Designing a minibinder against an AhpD-like protein

The target is an AhpD-like protein from Nectriaceae.

Target sequence: MSQDQEHSEAFKKGLAVRGEVLGEKYVTKALEKCQDEYWRPAQELITEYAWGTVWTRPGLDRKQRSLLNLAFLTALKSWTELGLHTKGALRNGLTQIEIREAILQSIIYCGAPAGMEAMRVTEKAIEEYKAEASEETSRTETS

Starting binder sequence: SKEERKLALKKYYIEGFAIIFLEKVSPEKKKEGLKKLPDFKKELEKAKSFKEMKDTFERYKKSV

Folding the sequences together gives this model.
């Protein structure tokens, strides 16, 4: 029976991994939802098991896991999550070209309509990520 | 309070980074880091802001 008080090591590790992949601002929003009684069980489940347990496994690195997720989310047509994970892929060190190639692969296996929408969603996410990076640099240098 | 809970969850977030750090360092540094972990957690509990928590973690990393 592991007892590090209120939350497991997997949960704490999951918070950190989630922040490294999806960004600190996103994880602080998730922490706020953990305070909401309706959202808390879902956020804790995802944090501990997806981020703390699966994403931390050896055998695939984070770039490879991000690529898999882009394909899964395209197939599921989960456009909001695809945008979020496209930014995560960039944060993990995937290039714009590598993201494009994953979506091109998905056109073949998920169908052209889904793949073309995924192209639009990932393009927008890449543009937003670049804009956010430029704003962070300007804010850091001026403040 | 809500703000105290929010701060506590941010401490868990920083503790998560310490776990990851110790997994990535050499076995010799991991042993040293585990030795210093209780002091790190104690200092983290004293932190009153997210910035202080991050600063505490940076000092911990340098000490290992």
């Amino acid at each position: 029976m592991s007892q590090d008080q209120e939350h497991s090591e997997a949960f704490k590790k999951g918070l950190a991994v989630r922040g490294e992949v999806l960004g600190e601002k996103y994880v602080t929003k998730a922490l706020e939802k953990c305070q909401d009684e309706y959202w808390r069980p879902a956020q804790e489940l995802i944090t501990e098991y997806a981020w703390g347990t699966v994403w931390t496994r050896p055998g695939l690195d984070r770039k490879q896991r991000s690529l898999l997720n882009l394909a899964f989310l395209t197939a599921l047509k989960s456009w909001t999550e695809l945008g979020l994970h496209t930014k995560g892929a960039l944060r993990n060190g995937l290039t714009q070209i590598e993201i494009r190639e994953a979506i091109l692969q998905s056109i073949i296996y998920c169908g052209a309509p889904a793949g073309m929408e995924a192209m639009r969603v990932t393009e927008k996410a890449i543009e937003e990520y670049k804009a956010e990076a430029s704003e962070e640099t300007s804010r850091t240098e001026t403040s | 309070s809500k703000e105290e809970r929010k701060l506590a969850l941010k401490k868990y977030y920083i503790e998560g980074f310490a776990i990851i750090f110790l997994e990535k360092v050499s076995p010799e540094k991991k042993k040293e880091g585990l030795k210093k972990l209780p002091d790190f957690k104690k200092e983290l509990e004293k932190a009153k802001s997210f910035k202080e928590m991050k600063d505490t973690f940076e000092r911990y990393k340098k000490s290992v």

All structures and effects described here are computed predictions, and none has been tested in an experiment.

Step 1. What is K6L, in the binder's first helix, likely to do to binding?

Result: Likely enhance it. K6 only grazes target E32 and Q35, whereas leucine rests against target L31. Pairing two nonpolar side chains plausibly explains the gain, and this variant becomes the current lead.

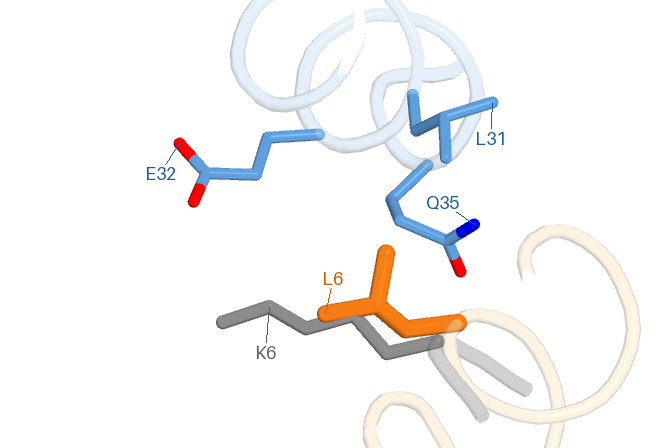
K6L beside target L31, E32 and Q35, with the old side chain gray, the new one orange and target residues blue. Dashes in these pictures mark polar contacts in a single prediction; only those that persist from model to model count as bonds in the text.

Step 2. Is predicted binding better after K54P, in the binder's third helix, or not?

Result: Not. It's far worse. K54 forms a salt bridge with target E24, while proline makes no lasting target contact and may also distort the helix. K54 stays.

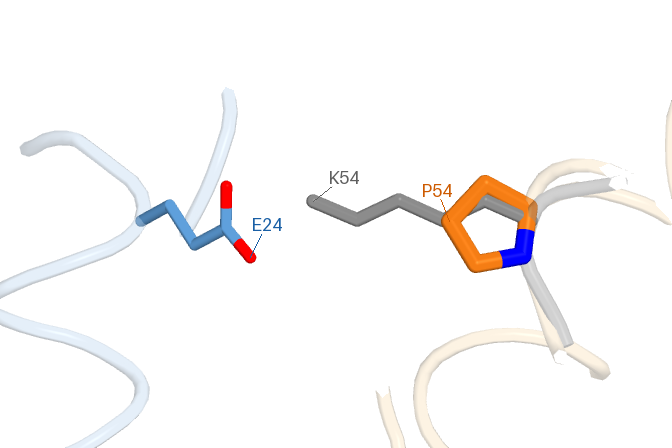
K54P with target E24.

Step 3. Suppose someone swaps in K2L, near the start of the first helix. Would that be an upgrade for binding?

Result: No, a predicted downgrade. A glancing contact with target Q35 becomes a backbone hydrogen bond to it, so the contacts do not explain the loss. The swap is dropped.

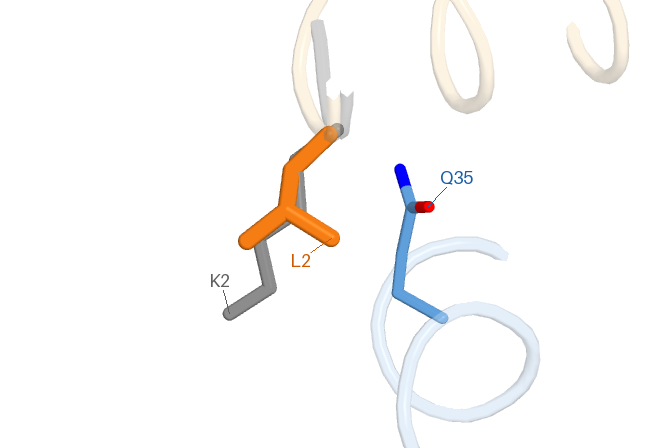
K2L with target Q35.

Step 4. What is F17N, in the first helix, likely to do to binding?

Result: Likely very little. F17 lies against target A16 and E20, and asparagine keeps only A16. Meanwhile, binder K24 gains a salt bridge with target E20 and binder Y13 settles against target E24, which may offset the loss of the ring. The current lead keeps F17.

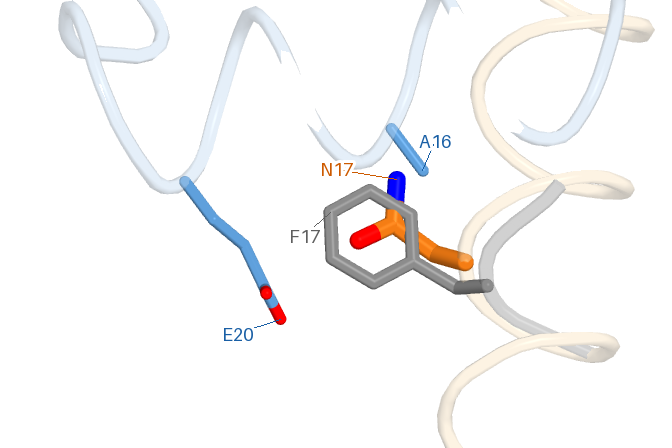
F17N with target A16 and E20.

Step 5. Is binding better after Y13L, in the first helix, or not?

Result: Not. It's predicted to be worse. Y13 touches target L15, A16 and V27 and hydrogen bonds to target E24. Leucine keeps only L15 and A16, although binder I20 picks up target V17. Tyrosine's reach and hydroxyl seem to suit this nonpolar patch with its acidic edge, and Y13 stays.

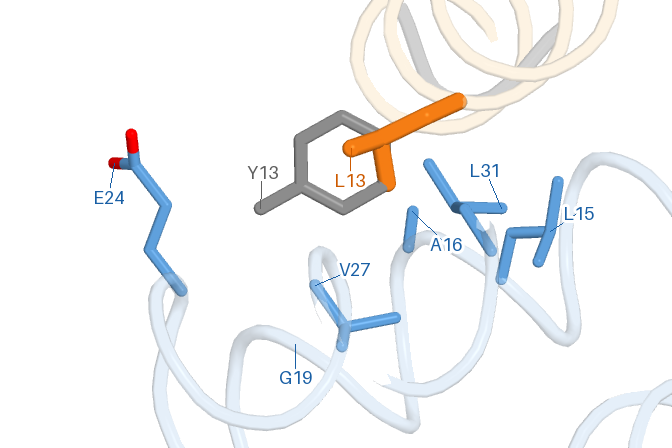
Y13L with target L15, A16, G19, E24, V27 and L31.

Step 6. Suppose someone swaps in K54E. Would that be an upgrade for binding?

Result: No, a large predicted downgrade. The variant cannot be placed reliably on the target. Glutamate would put a negative charge where lysine pairs with target E24, probably turning attraction into repulsion. The current lead stands.

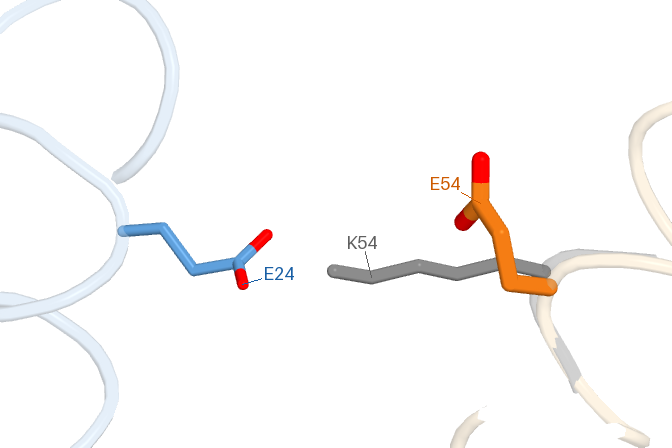
K54E laid onto the earlier design's pose, with target E24.

Step 7. What is I19Y, in the first helix, likely to do to binding?

Result: Likely next to nothing. I19 sits against target E9 and K13. Tyrosine keeps both and adds target K12, but binder I20 loses target K13, and binder E23 ends up near the similarly charged target E9. These changes may cancel out, and I19 is retained.

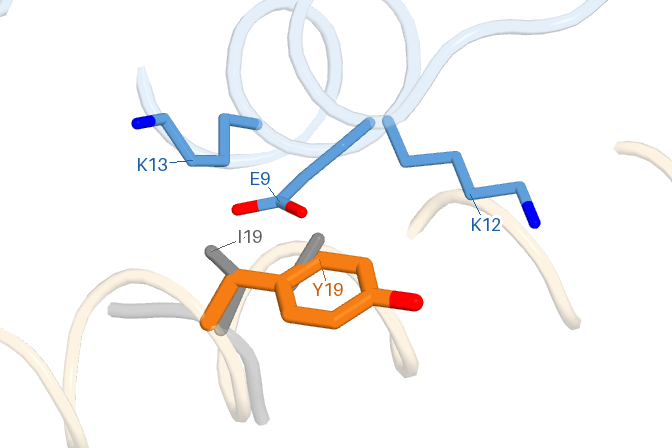
I19Y with target E9, K12 and K13.

Step 8. Is predicted binding better after E15D, in the first helix, or not?

Result: Not. It's much worse. E15 lies along target K12 and forms a salt bridge with it, while the aspartate variant has no dependable bound arrangement. The charge is the same, so glutamate's extra carbon probably supplies necessary reach. E15 stays.

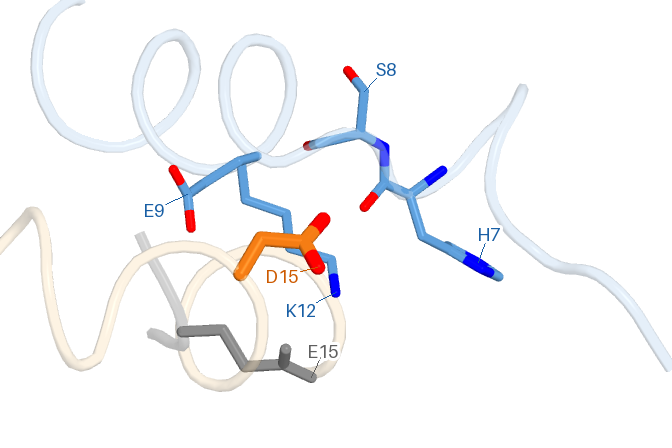
E15D laid onto the earlier design's pose, with target H7, S8, E9 and K12.

Step 9. Suppose someone swaps in F50D, in the third helix. Would that be an upgrade for binding?

Result: No, a downgrade is expected. The F50 ring leans on target E24, whereas aspartate holds no consistent target contact. A short acid is probably a poor substitute for a broad ring beside a glutamate. The swap is set aside.

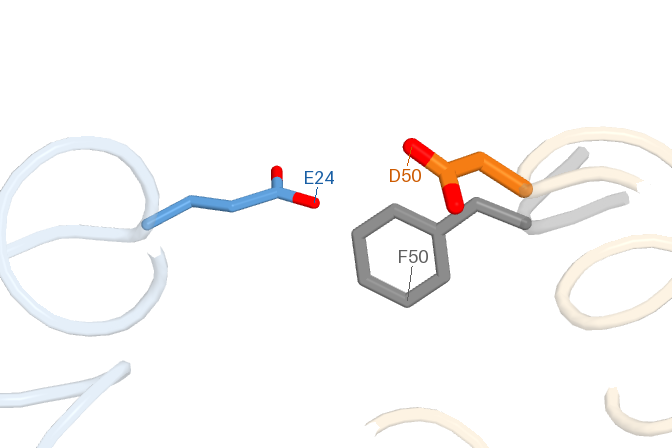
F50D with target E24.

Step 10. What is E23D, late in the first helix, likely to do to binding?

Result: Likely diminish it greatly. E23 makes a salt bridge with target K13, and with aspartate the binder's placement becomes uncertain. As at binder position 15, length appears to matter along with charge. E23 stays.

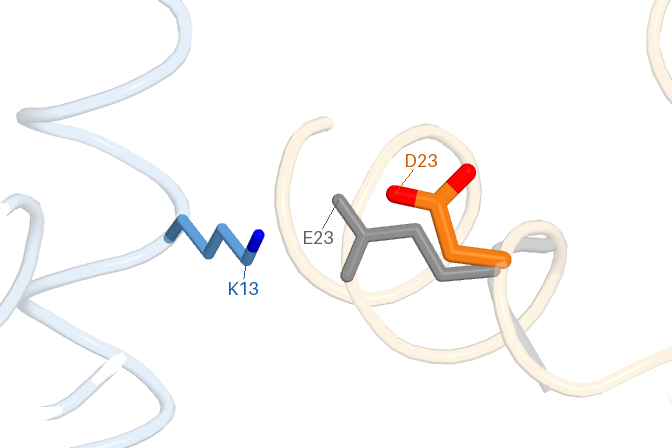
E23D laid onto the earlier design's pose, with target K13.

Step 11. Is binding better after G16Q, in the first helix, or not?

Result: Not. It's predicted to be far worse. G16 lightly brushes target K12, K13 and A16, and the glutamine variant finds no convincing fit. Having no side chain, glycine may let the binder and target helices approach more closely than glutamine allows. G16 stays.

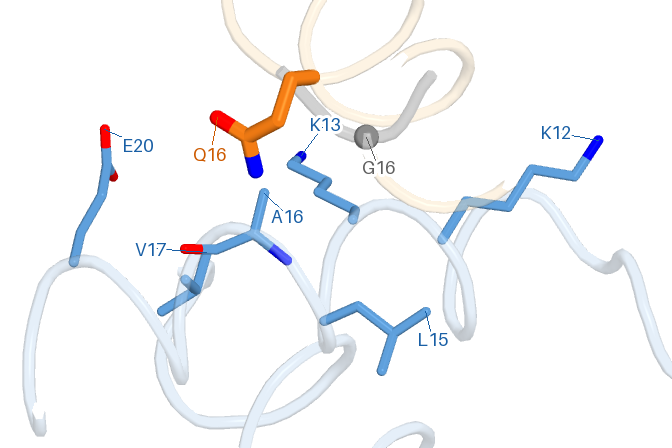
G16Q laid onto the earlier design's pose, with target K12, K13, L15, A16, V17 and E20.

Step 12. Suppose someone swaps in F17K. Would that be an upgrade for predicted binding?

Result: No, more of a wash. Lysine loses the ring's contact with target E20 and only skims target A16. In possible compensation, binder Y13 and I20 gain packing with target E24 and V17, respectively, and binder K24 forms a salt bridge with target E20. The current lead is unchanged.

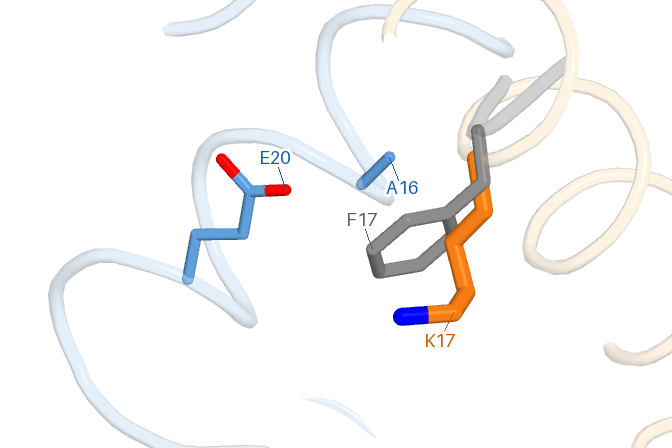
F17K with target A16 and E20.

Step 13. What is L9A, in the first helix, likely to do to binding?

Result: Likely diminish it sharply. L9 nestles against target F11 and L31, and with alanine no trustworthy bound structure emerges. A methyl group is probably too small to cover this hydrophobic patch. L9 stays.

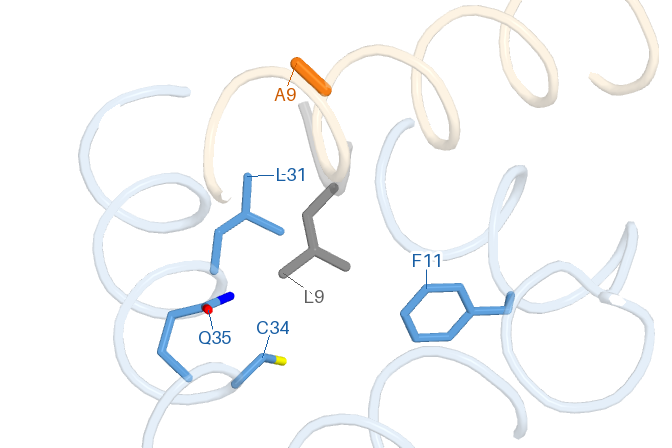
L9A laid onto the earlier design's pose, with target F11, L31, C34 and Q35.

Step 14. Is predicted binding better after L6E, or not?

Result: Not. It's far worse. Leucine's contact with target L31 gives way to a negative charge near target E32. Lost packing plus repulsion would explain why glutamate fares poorly where leucine improves on lysine. L6 stays.

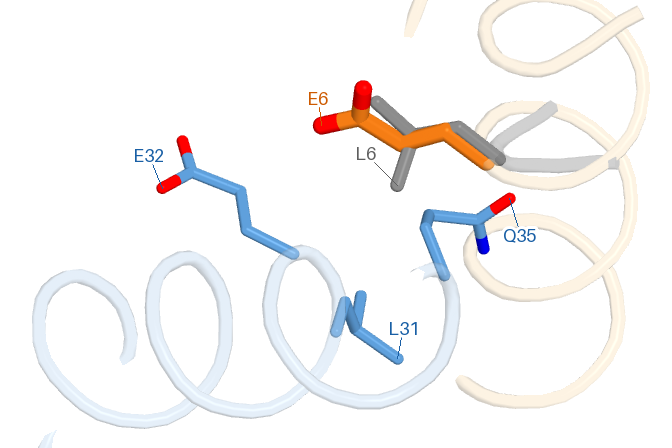
L6E with target L31, E32 and Q35.

Step 15. Suppose someone swaps in F50K. Would that be an upgrade for binding?

Result: No, a steep predicted downgrade. Lysine replaces the ring's packing against target E24 with a salt bridge to it, which looks favorable and does not explain the drop. Since aspartate also loses here, the ring's bulk or nonpolar surface may matter more than charge. F50 stays.

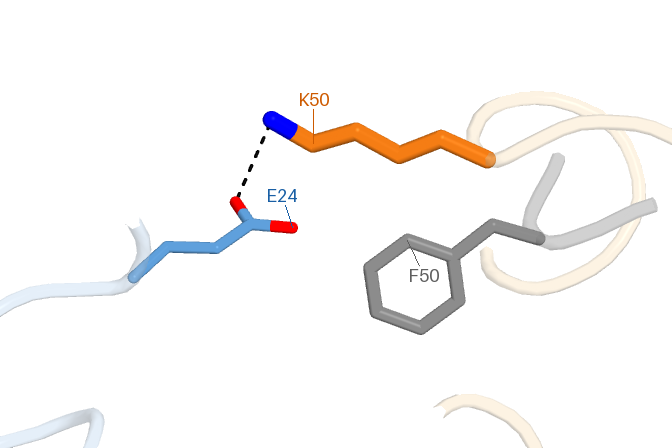
F50K with target E24.

Step 16. What is K54R likely to do to binding?

Result: Likely diminish it. Arginine preserves the salt bridge with target E24, but binder F50 loses its contact with that residue. The bulkier charged group may disturb how the two binder side chains share their partner. The swap is not kept.

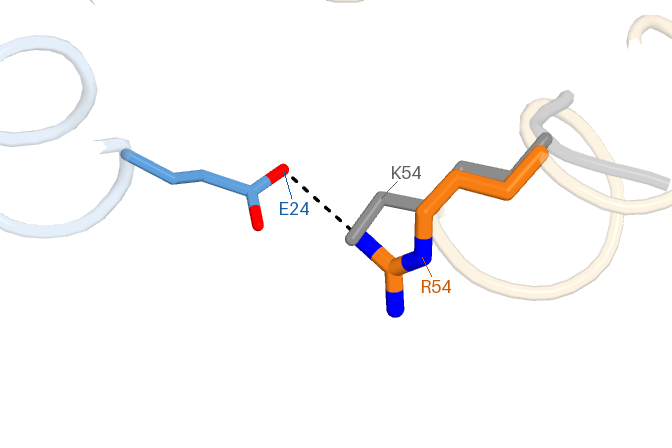
K54R with target E24.

Step 17. Is predicted binding better after Y12E, in the first helix, or not?

Result: Better, yes. Like tyrosine, glutamate lies against target H7 and K12, but it adds hydrogen bonds to the side chain and backbone of H7. These plausibly outweigh a new close approach between two acids, binder E15 and target E6. Y12E joins K6L in the current lead.

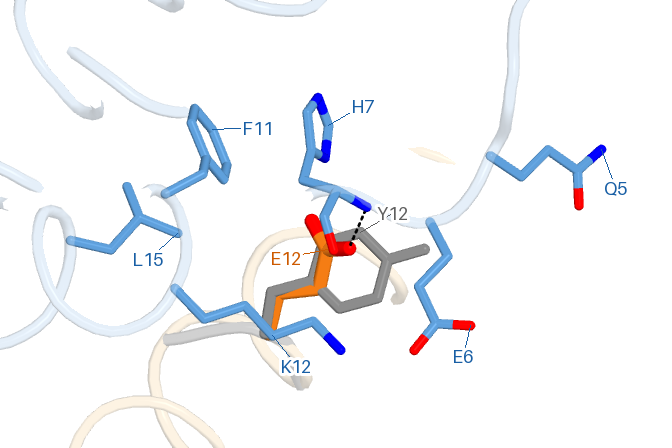
Y12E with target Q5, E6, H7, F11, K12 and L15.

Step 18. Suppose someone swaps in K54I. Would that be an upgrade for binding?

Result: No, a predicted downgrade. Isoleucine gives up the salt bridge with target E24 and finds no stable contact in return. Binder L6 also loses a contact it has with target E32 in the current lead. The missing charge pair probably contributes to the drop, and K54 stays.

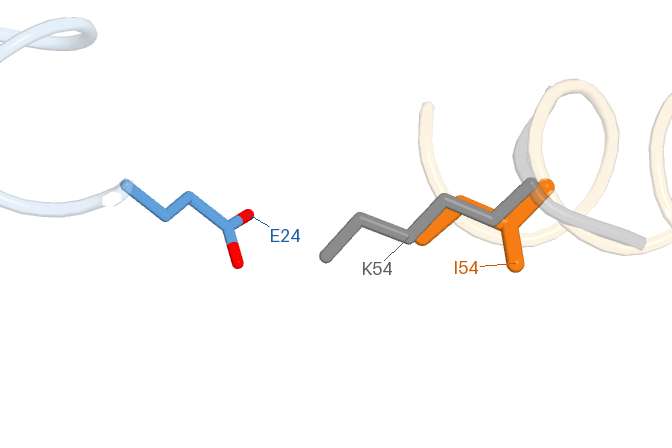
K54I with target E24.

The best design overall is K6L/Y12E. It is predicted to bind far better than the starting design, and its interface is modelled with confidence.

Final binder sequence: SKEERLLALKKEYIEGFAIIFLEKVSPEKKKEGLKKLPDFKKELEKAKSFKEMKDTFERYKKSV

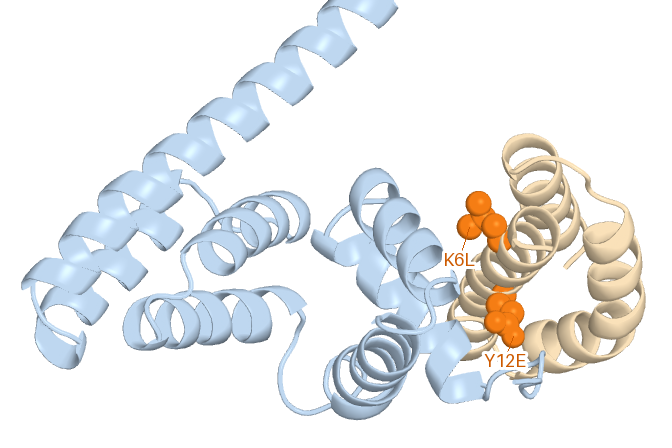
The whole final complex, with the target pale blue, the binder pale orange and the K6L/Y12E side chains as orange spheres.

The predictions favor a binder whose first helix presents sizeable hydrophobic side chains to the target's nonpolar surface. Binder L6 meets target L31, binder L9 meets target F11, and binder Y13 spans target L15, A16 and V27. An acid at binder position 6 and smaller side chains at 9 or 13 are disfavored. Binder G16 appears to need its small size, so its light contact is no sign of spare room. Binder positions 17 and 19 are more forgiving, accepting asparagine or lysine at 17 and tyrosine at 19 with little predicted change.

Along the same helix, the predictions favor glutamates: binder E12 to hydrogen bond with target H7, and binder E15 and E23 to pair with target K12 and K13. Shortening either of the last two to aspartate is best avoided. On the third helix, they favor binder F50 and K54 together at target E24, one providing a ring and the other a salt bridge. Either charge at binder position 50 is disfavored, as is every replacement tried at 54, including arginine and especially proline or glutamate.